Antibody Fv variants against DapX

The target is DapX, a protein from Pseudomonadota. The site is a face of beta strands with a helical patch and several loops at its margins, mixing polar and aliphatic side chains with a number of aspartates.

Target sequence: MNVISAGLDKSATDAANRAQNRASTTMDVQSAADDTGLPMLVVRGPFNVVWQRLPAALEKVGMKVTDSTRSQGNMAVTYKPLSDSDWQELGASDPGLASGDYKLQVGDLDNRSSLQFIDPKGHTLTQSQNDALVAVFQAAFSK

Starting Fv: VH: QVQLVQSGAEVKKPGASVKVSCKAFGYTFTHYIMHWVRQAPGQGLEWVGWISGSSGDTNYAQKFQGRVTMTRDTSISTAYMELSRLRSDDTAVYYCARGQRPILTFDIWGQGTMVTVSS VL: DIQMTQSPSSVSASVGDRVTIACRASESNIWFFNWYQQRPGKAPQLLIYAASNLQSGVPSRFSGSGSGTDFTLTINSLQPEDFATYYCQQSKGDRFTFGGGTKLEIK

A model of the two together, with the target as the first chain:
């Protein structure tokens, strides 16, 4: 039930692709919900590109990949929140997530990719927690 | 609305092959993994393997390596499982099941396809 | 692959009883642990995901717990519709394993 790209015509899509190519190190990040209503982040990039860039982006935000399975889109991630000054240096705000071991599911949405976190207790993030990560990952993919 | 519809029951002789289909409705087929699970009469569930809707990548349980082939046709949102060199102990109901993200549950199941292998 | 050992293989119980079903993984460090219910002649249905979370529409008399290698499913105050077979399932990476099942019979 992801409709982020729904309704775009070809010329609008082509213009967006050209702008994205000029800012090649930066990917747009948006908050959305999957087709079952669970929160997700949507990154404007194909799965292969997002998968390749994720470990570096995660490290910038205090997350270290400890295991991954590309064929399932799964990453095991350990999170240690950054200090207040480190958040400020990144250009983002502390998302308020607890430290611990998360699972990250990366989905292939054709020309976009989804990111969905499972917290250490096995719960999907709330919509509010997911929304807080938009700016965090927008900053992480920018640098 | 979201559902998986499988092909009908099959009766086969030992040594033959069977190909079971699973057509998806109500969701974007290429965004999900499709699993296959079988259940012999009176027995438990046995995971056979999965196929990616998008890439077509597969992973098979060791027991089925060399005998199972999973394919899909994205233009008609359909997954297939072919099992070759059939034996009587392959008699089972074969289910397809959608792999849900993010927790990798099997959230939607097909109705099952009975495959009977008898001489 | 990780083996899942379910116990008991069957249990007889009466409406209103409390039943506990156990499942043990052969290794720790599984990623997700789930429970499925299968009524006779039907496909399995997801019951509990990530060890302790009830799937939408599942009554609160069902609960799951556990971590590491030891997991349990508990049904408080059995109802007639609960007489079914229950399967545990693990996933780690791209591989999946079911337990042998527990058949819950009336009586």
């Amino acid at each position: 039930m992801n409709v982020i790209s729904a309704g775009l015509d070809k010329s609008a899509t082509d213009a967006a692709n050209r702008a994205q190519n000029r800012a090649s190190t930066t990917m747009d990040v948006q908050s959305a919900a999957d087709d079952t209503g669970l929160p997700m982040l949507v990154v404007r990039g194909p799965f292969n590109v997002v998968w390749q860039r994720l470990p570096a982006a995660l490290e910038k935000v205090g997350m270290k990949v400890t295991d991954s399975t590309r064929s399932q889109g799964n990453m095991a991630v350990t999170y240690k929140p950054l200090s207040d000054s480190d958040w400020q240096e990144l250009g983002a705000s502390d998302p308020g997530l607890a430290s611990g071991d998360y699972k990250l599911q990366v989905g292939d949405l054709d020309n976009r990719s989804s990111l969905q976190f499972i917290d250490p207790k096995g719960h999907t993030l709330t919509q509010s927690q997911n929304d807080a990560l938009v700016a965090v990952f927008q900053a992480a993919f920018s640098k | 609305q979201v559902q998986l519809v499988q092909s009908g029951a099959e009766v086969k002789k030992p040594g033959a092959s069977v190909k079971v289909s699973c057509k998806a409705f109500g969701y974007t087929f290429t965004h999900y993994i499709m699993h296959w699970v079988r259940q012999a009469p009176g027995q438990g569930l046995e995971w056979v393997g999965w196929i990616s809707g998008s890439s077509g990548d597969t992973n098979y349980a060791q027991k089925f390596q060399g005998r199972v082939t999973m394919t899909r046709d994205t233009s008609i949102s359909t997954a297939y499982m072919e099992l070759s060199r059939l034996r009587s102990d392959d008699t089972a109901v074969y289910y397809c099941a959608r792999g849900q993200r993010p927790i990798l549950t099997f959230d939607i199941w097909g109705q099952g396809t009975m495959v009977t292998v008898s001489s | 692959d990780i083996q899942m050992t379910q116990s008991p293989s069957s249990v007889s119980a009466s409406v209103g009883d409390r039943v506990t079903i156990a499942c043990r993984a052969s290794e720790s460090n599984i990623w997700f642990f789930n429970w499925y219910q299968q009524r006779p002649g039907k496909a399995p249905q997801l019951l509990i995901y990530a060890a302790s979370n009830l799937q939408s529409g599942v009554p609160s008399r069902f609960s799951g717990s556990g971590s590491g290698t030891d997991f349990t499913l508990t049904i408080n105050s059995l109802q007639p519709e609960d007489f079914a077979t229950y399967y545990c399932q693990q996933s780690k990476g791209d591989r999946f394993t079911f337990g042998g099942g527990t058949k819950l019979e009336i009586k």

The structures and binding outcomes here are all predictions, with no affinity measurements behind them. Binder residues carry H: for the heavy chain or L: for the light chain, while target residues have no prefix. Numbering runs sequentially along each chain and follows no antibody scheme. Each variant is compared with the parent sequence, meaning the best design so far.

In the starting model, CDR-H3 lies across the strands around Q105, Q116 and I118, while H:R98 and H:Y32 engage D35. H:W50 and L:D94 meet the helical patch at S71 and Q72, and L:W31 and L:F32 rest against K103.

The way I read the prediction, H:I33Q with H:L104S and L:W31S is a large loss for binding. The variant has no reliable docked position, so its contacts cannot be described. In the parent sequence, both heavy-chain residues only graze the target, whereas the CDR-L1 tryptophan lies against N74 and K103. Losing that broad ring is a plausible cause, though the replacements cannot be separated. None is kept.

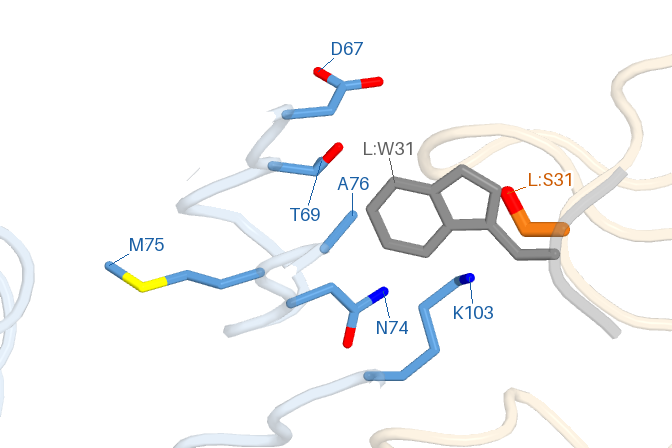
L:W31S laid onto the earlier design's pose near N74 and K103, with the old side chain in gray, the new one in orange and target residues in blue. Dashes in these pictures mark polar contacts in a single prediction; the text follows the consensus of the predictions, so the two can differ.

Once H:I103L and H:L104Q are adopted, the binder is predicted to bind more tightly. Both sit in CDR-H3. Leucine at H:103 keeps the contact with I118 and also reaches T124. At H:104, a leucine that skimmed Q72, N74 and Q105 gives way to a glutamine that hydrogen-bonds to Q105, a sensible match for a patch of amides. Either could outweigh the loss of packing between H:P102 and I118. This becomes the parent sequence.

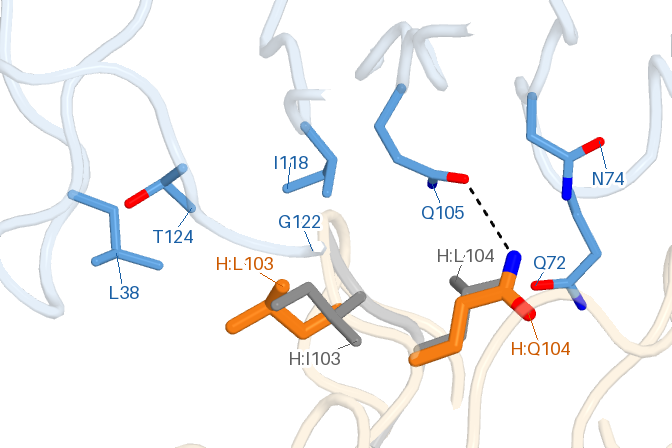
H:I103L and H:L104Q with Q72, N74, Q105, I118 and T124.

The H:L103F variant is expected to leave this binder far better able to bind DapX. Phenylalanine touches I118 and T124 just as leucine does, but its larger, flat surface probably covers them more fully. Elsewhere, H:P102 regains I118, and hydrogen bonds form from H:Q100 to D35 and from H:T30 to D110, while one from L:N53 to H123 disappears. As a lone replacement it earns the credit, and it joins the parent sequence.

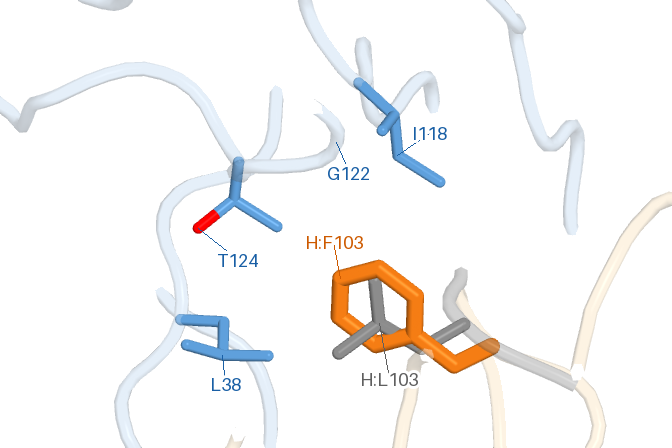
H:L103F beside L38, I118, G122 and T124.

The computed effect of H:T30H, H:S52N and H:G99N on binding is positive. In CDR-H1, histidine preserves the threonine's hydrogen bond to D110. H:52 in CDR-H2 has no persistent contact either way, and the new asparagine at H:99 just brushes Q72. The clearer changes are nearby: H:Q100 settles against T36 and H:Q104 bonds to N74, although H:W50 leaves Q72. Replacing a flexible glycine may steady CDR-H3, but that is an inference. All three are carried into the parent sequence.

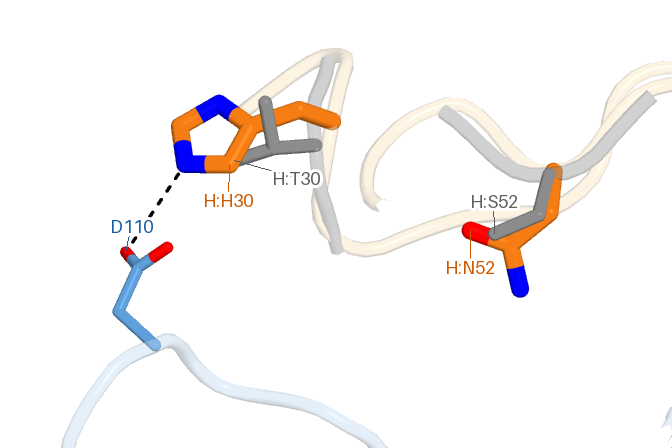
H:T30H and H:S52N, with D110 shown on the target.

As I see the models, H:P102S with L:D94T is a large loss for binding. The CDR-H3 proline sits against L38, Q105, Q116 and I118, and serine trades that packing for hydrogen bonds to D34 and Q116. In CDR-L3, the aspartate fits against T69, S71 and Q72 and bonds to S71, while threonine hardly engages them. The bonds from H:Q100 to D35 and H:Q104 to Q72 also go. The new polar contacts apparently cannot repay all this, and the parent sequence stands.

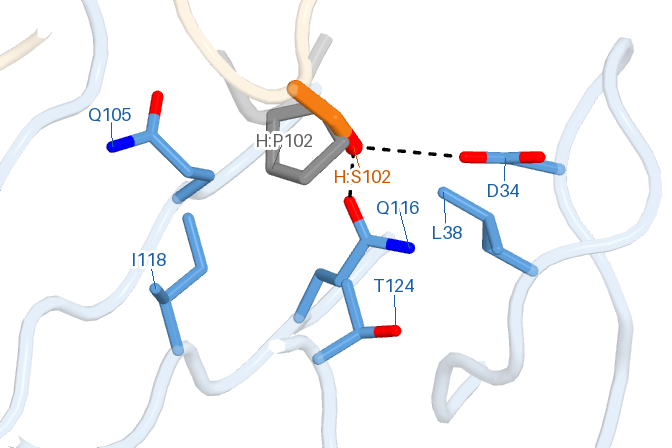
H:P102S among D34, L38, Q105, Q116 and I118.

With H:H30T and L:I30V in place, the binder is predicted to bind about as before. Threonine bonds to D110 as histidine does, and neither side chain at L:30 in CDR-L1 holds a steady contact. This suggests that the histidine contributes little to the earlier gain. The parent sequence is unchanged.

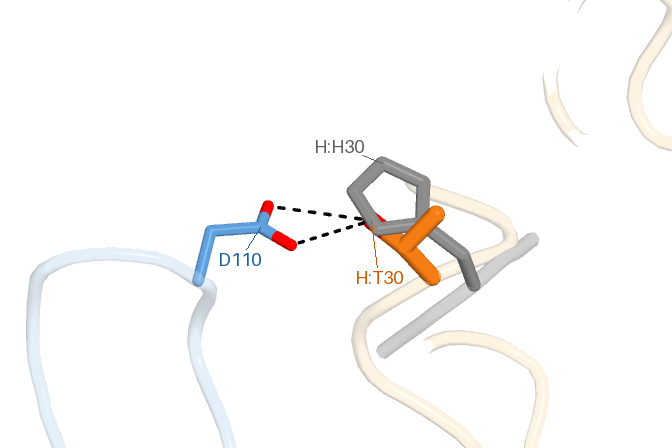
H:H30T next to D110.

The variant with H:F103I and L:F96W is expected to leave the binder less able to bind. Isoleucine retains I118 but no longer reaches T124, consistent with the ring being useful there. In CDR-L3, the bulkier tryptophan only grazes Q72, against which phenylalanine sits well. H:Q100 also loses D35 and T36. Either replacement could be responsible, and neither is kept.

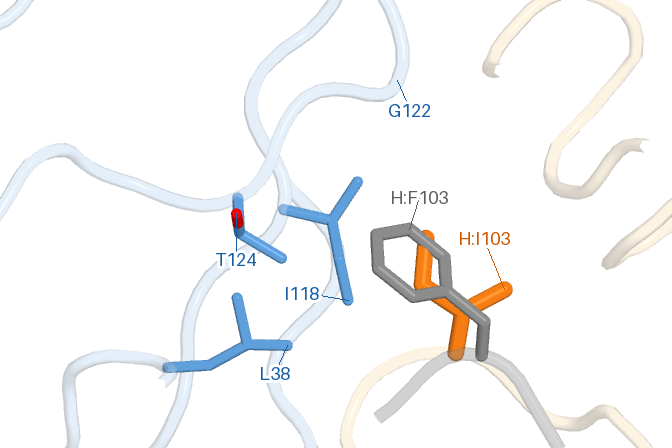
H:F103I with L38, I118, G122 and T124.

The modelled effect of L:I30D and L:D94L on binding is strongly negative. The aspartate at L:30 comes near K103 but forms no salt bridge. Leucine at L:94 still lies against T69 and Q72, yet it loses S71, having no side-chain oxygen to accept a hydrogen bond. L:W31 also slips off M75 and A76, so the damage may involve both light-chain loops. The variant is set aside.

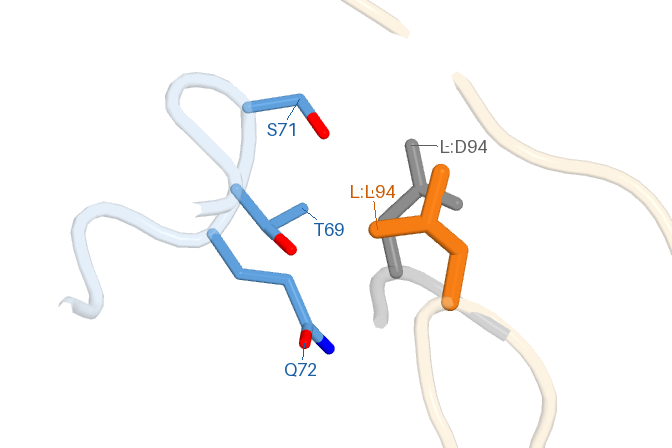
L:D94L beside T69, S71 and Q72.

My reading is that H:W50P, L:W31Y and L:D94F together are a large predicted loss for binding. Proline gives up the CDR-H2 tryptophan's contact with S71. Tyrosine at L:31 keeps only the packing against K103, where tryptophan also covers N74, M75 and A76 and makes a backbone hydrogen bond with K103. Phenylalanine at L:94 meets Q72 and N74 but abandons S71. Even the salt bridge from H:R98 to D35 breaks, suggesting a broader shift in the fit. None of this is carried forward.

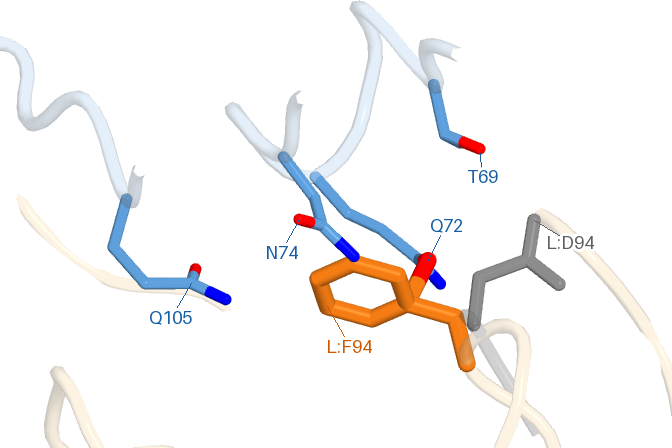
L:D94F near T69, Q72, N74 and Q105, with the old binder laid onto the new pose.

Once H:P102L, H:Q104L and L:D94S are introduced, the binder is predicted to bind much more loosely. Leucine at H:102 keeps most of the proline's partners, exchanging Q105 for T124. Leucine at H:104 cannot make the glutamine's hydrogen bonds to Q72 and N74. Serine at L:94 still bonds to S71 but lacks the aspartate's packing, and H:Q100 lets go of D35 and T36. Several losses probably add up, and the parent sequence stays.

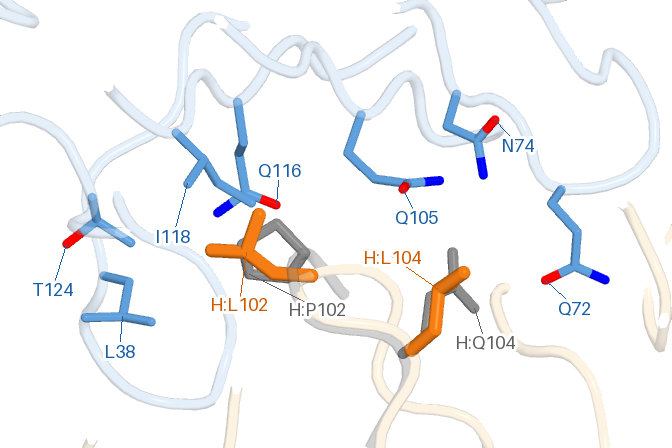
H:P102L and H:Q104L with L38, Q72, N74, Q105, Q116 and I118.

The L:F32L variant is expected to leave this binder about as able to bind as before. Leucine contacts K103 and I118 as phenylalanine does, so this CDR-L1 position seems content with a nonaromatic hydrophobe. Hydrogen bonds shuffle elsewhere: H:N99 gains Q72 and L:N53 gains the G122 backbone, while those from H:Q104 to N74 and L:W31 to K103 drop out. With no clear advantage, it is not adopted.

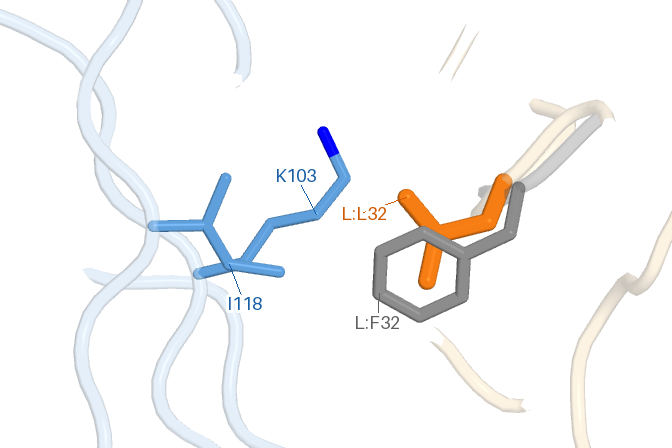
L:F32L beside K103 and I118.

The effect of H:Q100N and H:P102N on predicted binding is negative. Shortening H:100 by a methylene costs its bond to D35 and most of its contact with T36. Asparagine at H:102 bonds to D34 and Q116 and still rests on Q116, but leaves L38, Q105 and I118. Polar bonds again seem a poor exchange for nonpolar packing, although the shorter H:100 may share the blame. Both are dropped.

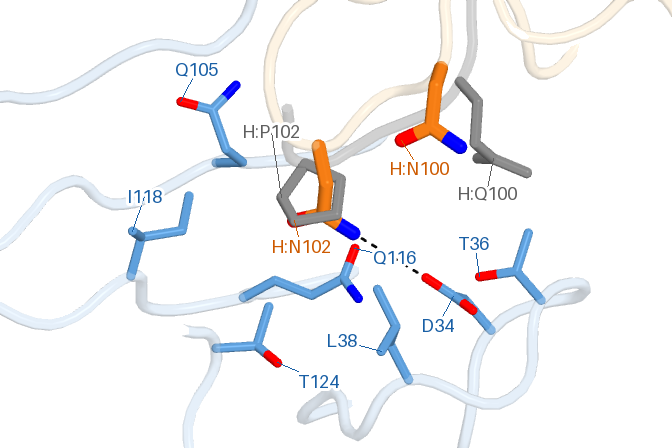
H:P102N and H:Q100N with D34, T36, L38, Q116 and I118.

The way I see it, H:N99Q with H:P102V is a non-event for computed binding. The longer amide at H:99 turns a glancing contact with Q72 into a hydrogen bond. Valine, compact and nonpolar like proline, holds L38, Q116 and I118 but not Q105, and the neighbouring H:Q100 and H:R101 lose packing. Both replacements may be tolerated, or a gain may cancel a loss. The parent sequence is retained.

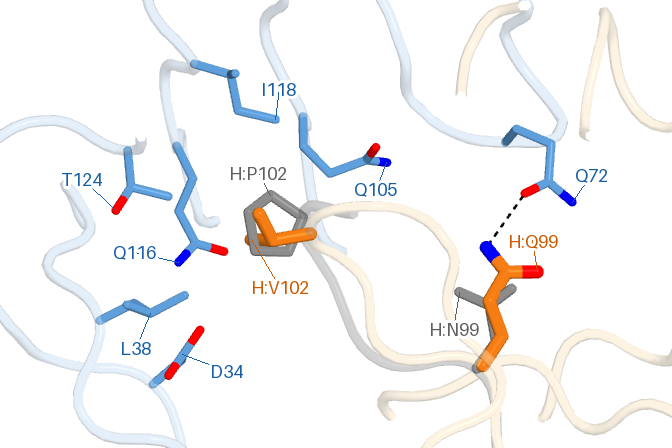
H:P102V and H:N99Q with L38, Q72, Q105, Q116 and I118.

After H:H30T, H:N52S and L:R95T are made, the binder is expected to bind much as before. Threonine maintains the bond to D110, and the other positions have no lasting target contact in either form. Since this undoes two of the three replacements adopted together, H:G99N looks the likeliest source of that gain, though it is not tested alone. The parent sequence does not change.

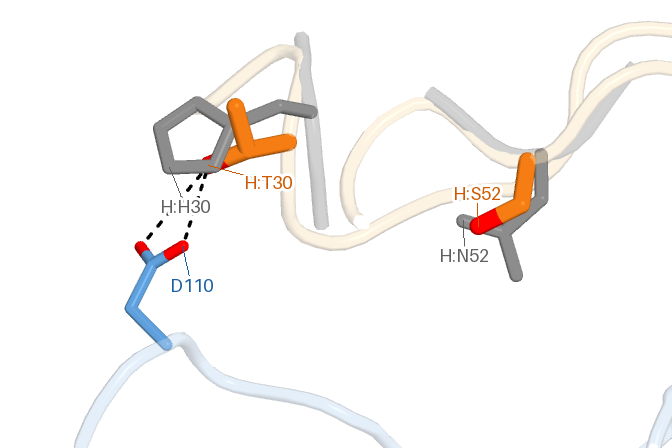
H:H30T and H:N52S, shown with D110.

The H:H30K variant is predicted to leave the binder roughly as able to bind DapX. Lysine lies against D110 and forms a salt bridge in place of the histidine's hydrogen bond, while H:H31 loses its own bond to D110. The charge pair may simply displace an equally useful arrangement, and it is not taken up.

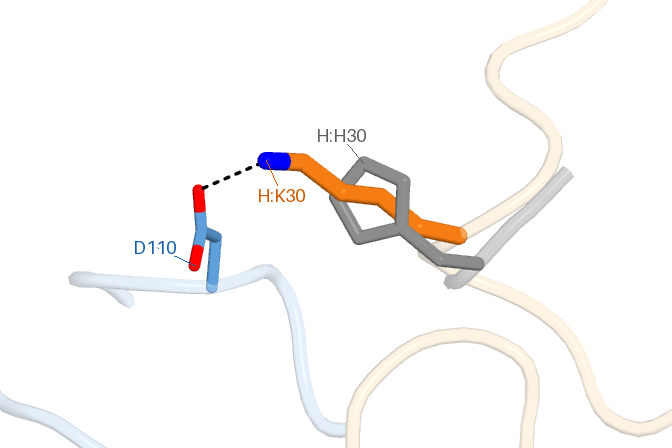
H:H30K next to D110.

The computed effect of H:Y32S, H:S54D and L:D94S on binding is strongly negative. Serine at H:32 in CDR-H1 falls short of D35, to which tyrosine bonds, and the H:R98 salt bridge goes too. In CDR-H2, H:S54 hydrogen-bonds to D108, whereas aspartate puts a like charge beside it. Serine at L:94 this time only skims T69, S71 and Q72. Each replacement offers a plausible penalty, and all are discarded.

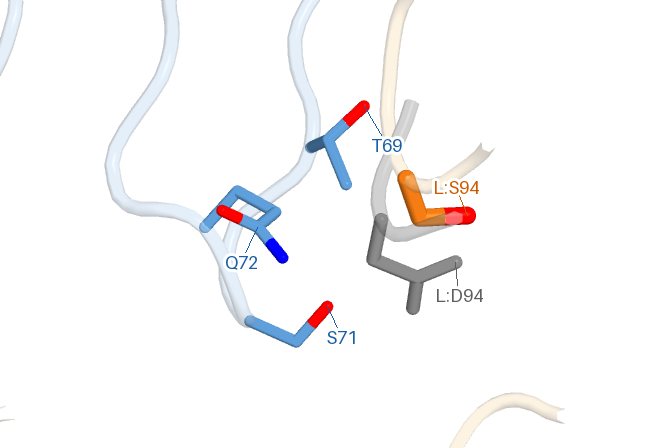
L:D94S with T69, S71 and Q72.

On my reading of the prediction, H:H31A with H:F103E is a large loss for binding. Alanine removes the CDR-H1 histidine's packing against L109 and its bond to D110. Glutamate hydrogen-bonds to T124 but gives up the ring's cover of I118 and T124, and a charge probably sits poorly on that largely nonpolar patch. H:Q100 also loses D35 and T36. The cost cannot be divided between the replacements, and neither is kept.

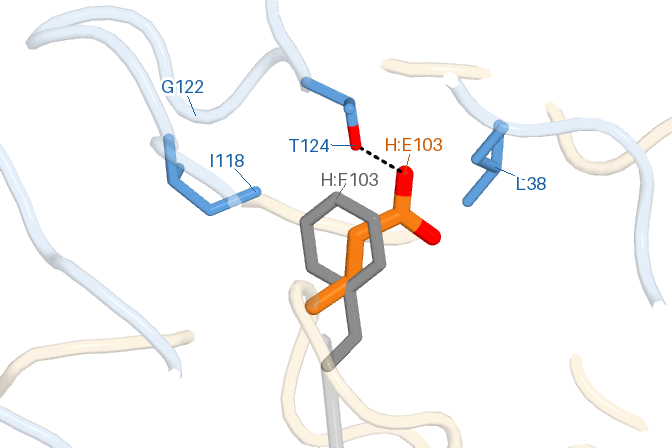
H:F103E beside L38, I118, G122 and T124.

The best design overall is the starting Fv with H:T30H, H:S52N, H:G99N, H:I103F and H:L104Q, and it is predicted to bind far better than the start, with a confidently modelled interface.

Final Fv: VH: QVQLVQSGAEVKKPGASVKVSCKAFGYTFHHYIMHWVRQAPGQGLEWVGWINGSSGDTNYAQKFQGRVTMTRDTSISTAYMELSRLRSDDTAVYYCARNQRPFQTFDIWGQGTMVTVSS VL: DIQMTQSPSSVSASVGDRVTIACRASESNIWFFNWYQQRPGKAPQLLIYAASNLQSGVPSRFSGSGSGTDFTLTINSLQPEDFATYYCQQSKGDRFTFGGGTKLEIK

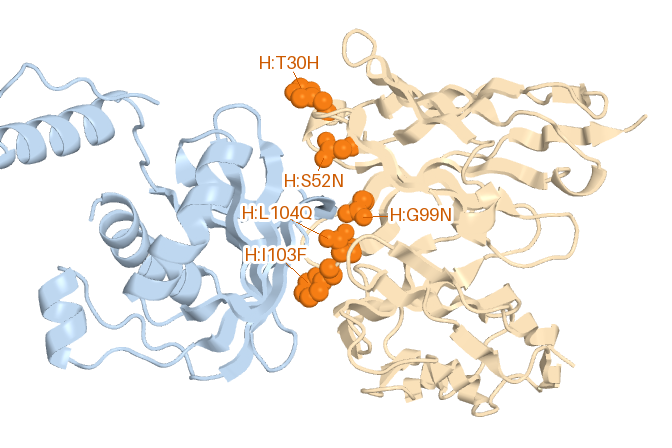
The whole final complex, with DapX in pale blue, the binder in pale orange and the side chains that differ from the start as orange spheres.

For this target, the predictions favor a CDR-H3 that matches nonpolar and polar patches residue by residue. The firmest evidence is for phenylalanine at H:103, over I118 and T124. The other preferences come mostly from combined replacements and are less certain: a compact nonpolar residue such as proline or valine at H:102, glutamine at H:104 for Q72 and N74, glutamine at H:100 to reach D35, and asparagine or glutamine at H:99.

Around that loop, the models favor hydrogen-bond donors or positive charge facing the target's aspartates, with H:Y32 and H:R98 at D35, H:S54 at D108 and H:H31 at D110. On the light chain they favor tryptophan at L:31 and aspartate at L:94, since every variant replacing either fares far worse, though always with other changes present. There is latitude at H:30 for threonine, histidine or lysine, and at L:32 for phenylalanine or leucine. The predictions argue against polar residues at H:102, acids at H:103 or beside D108, and shortening the side chains that reach D35. They also give little reward for a new hydrogen bond that comes at the expense of good packing.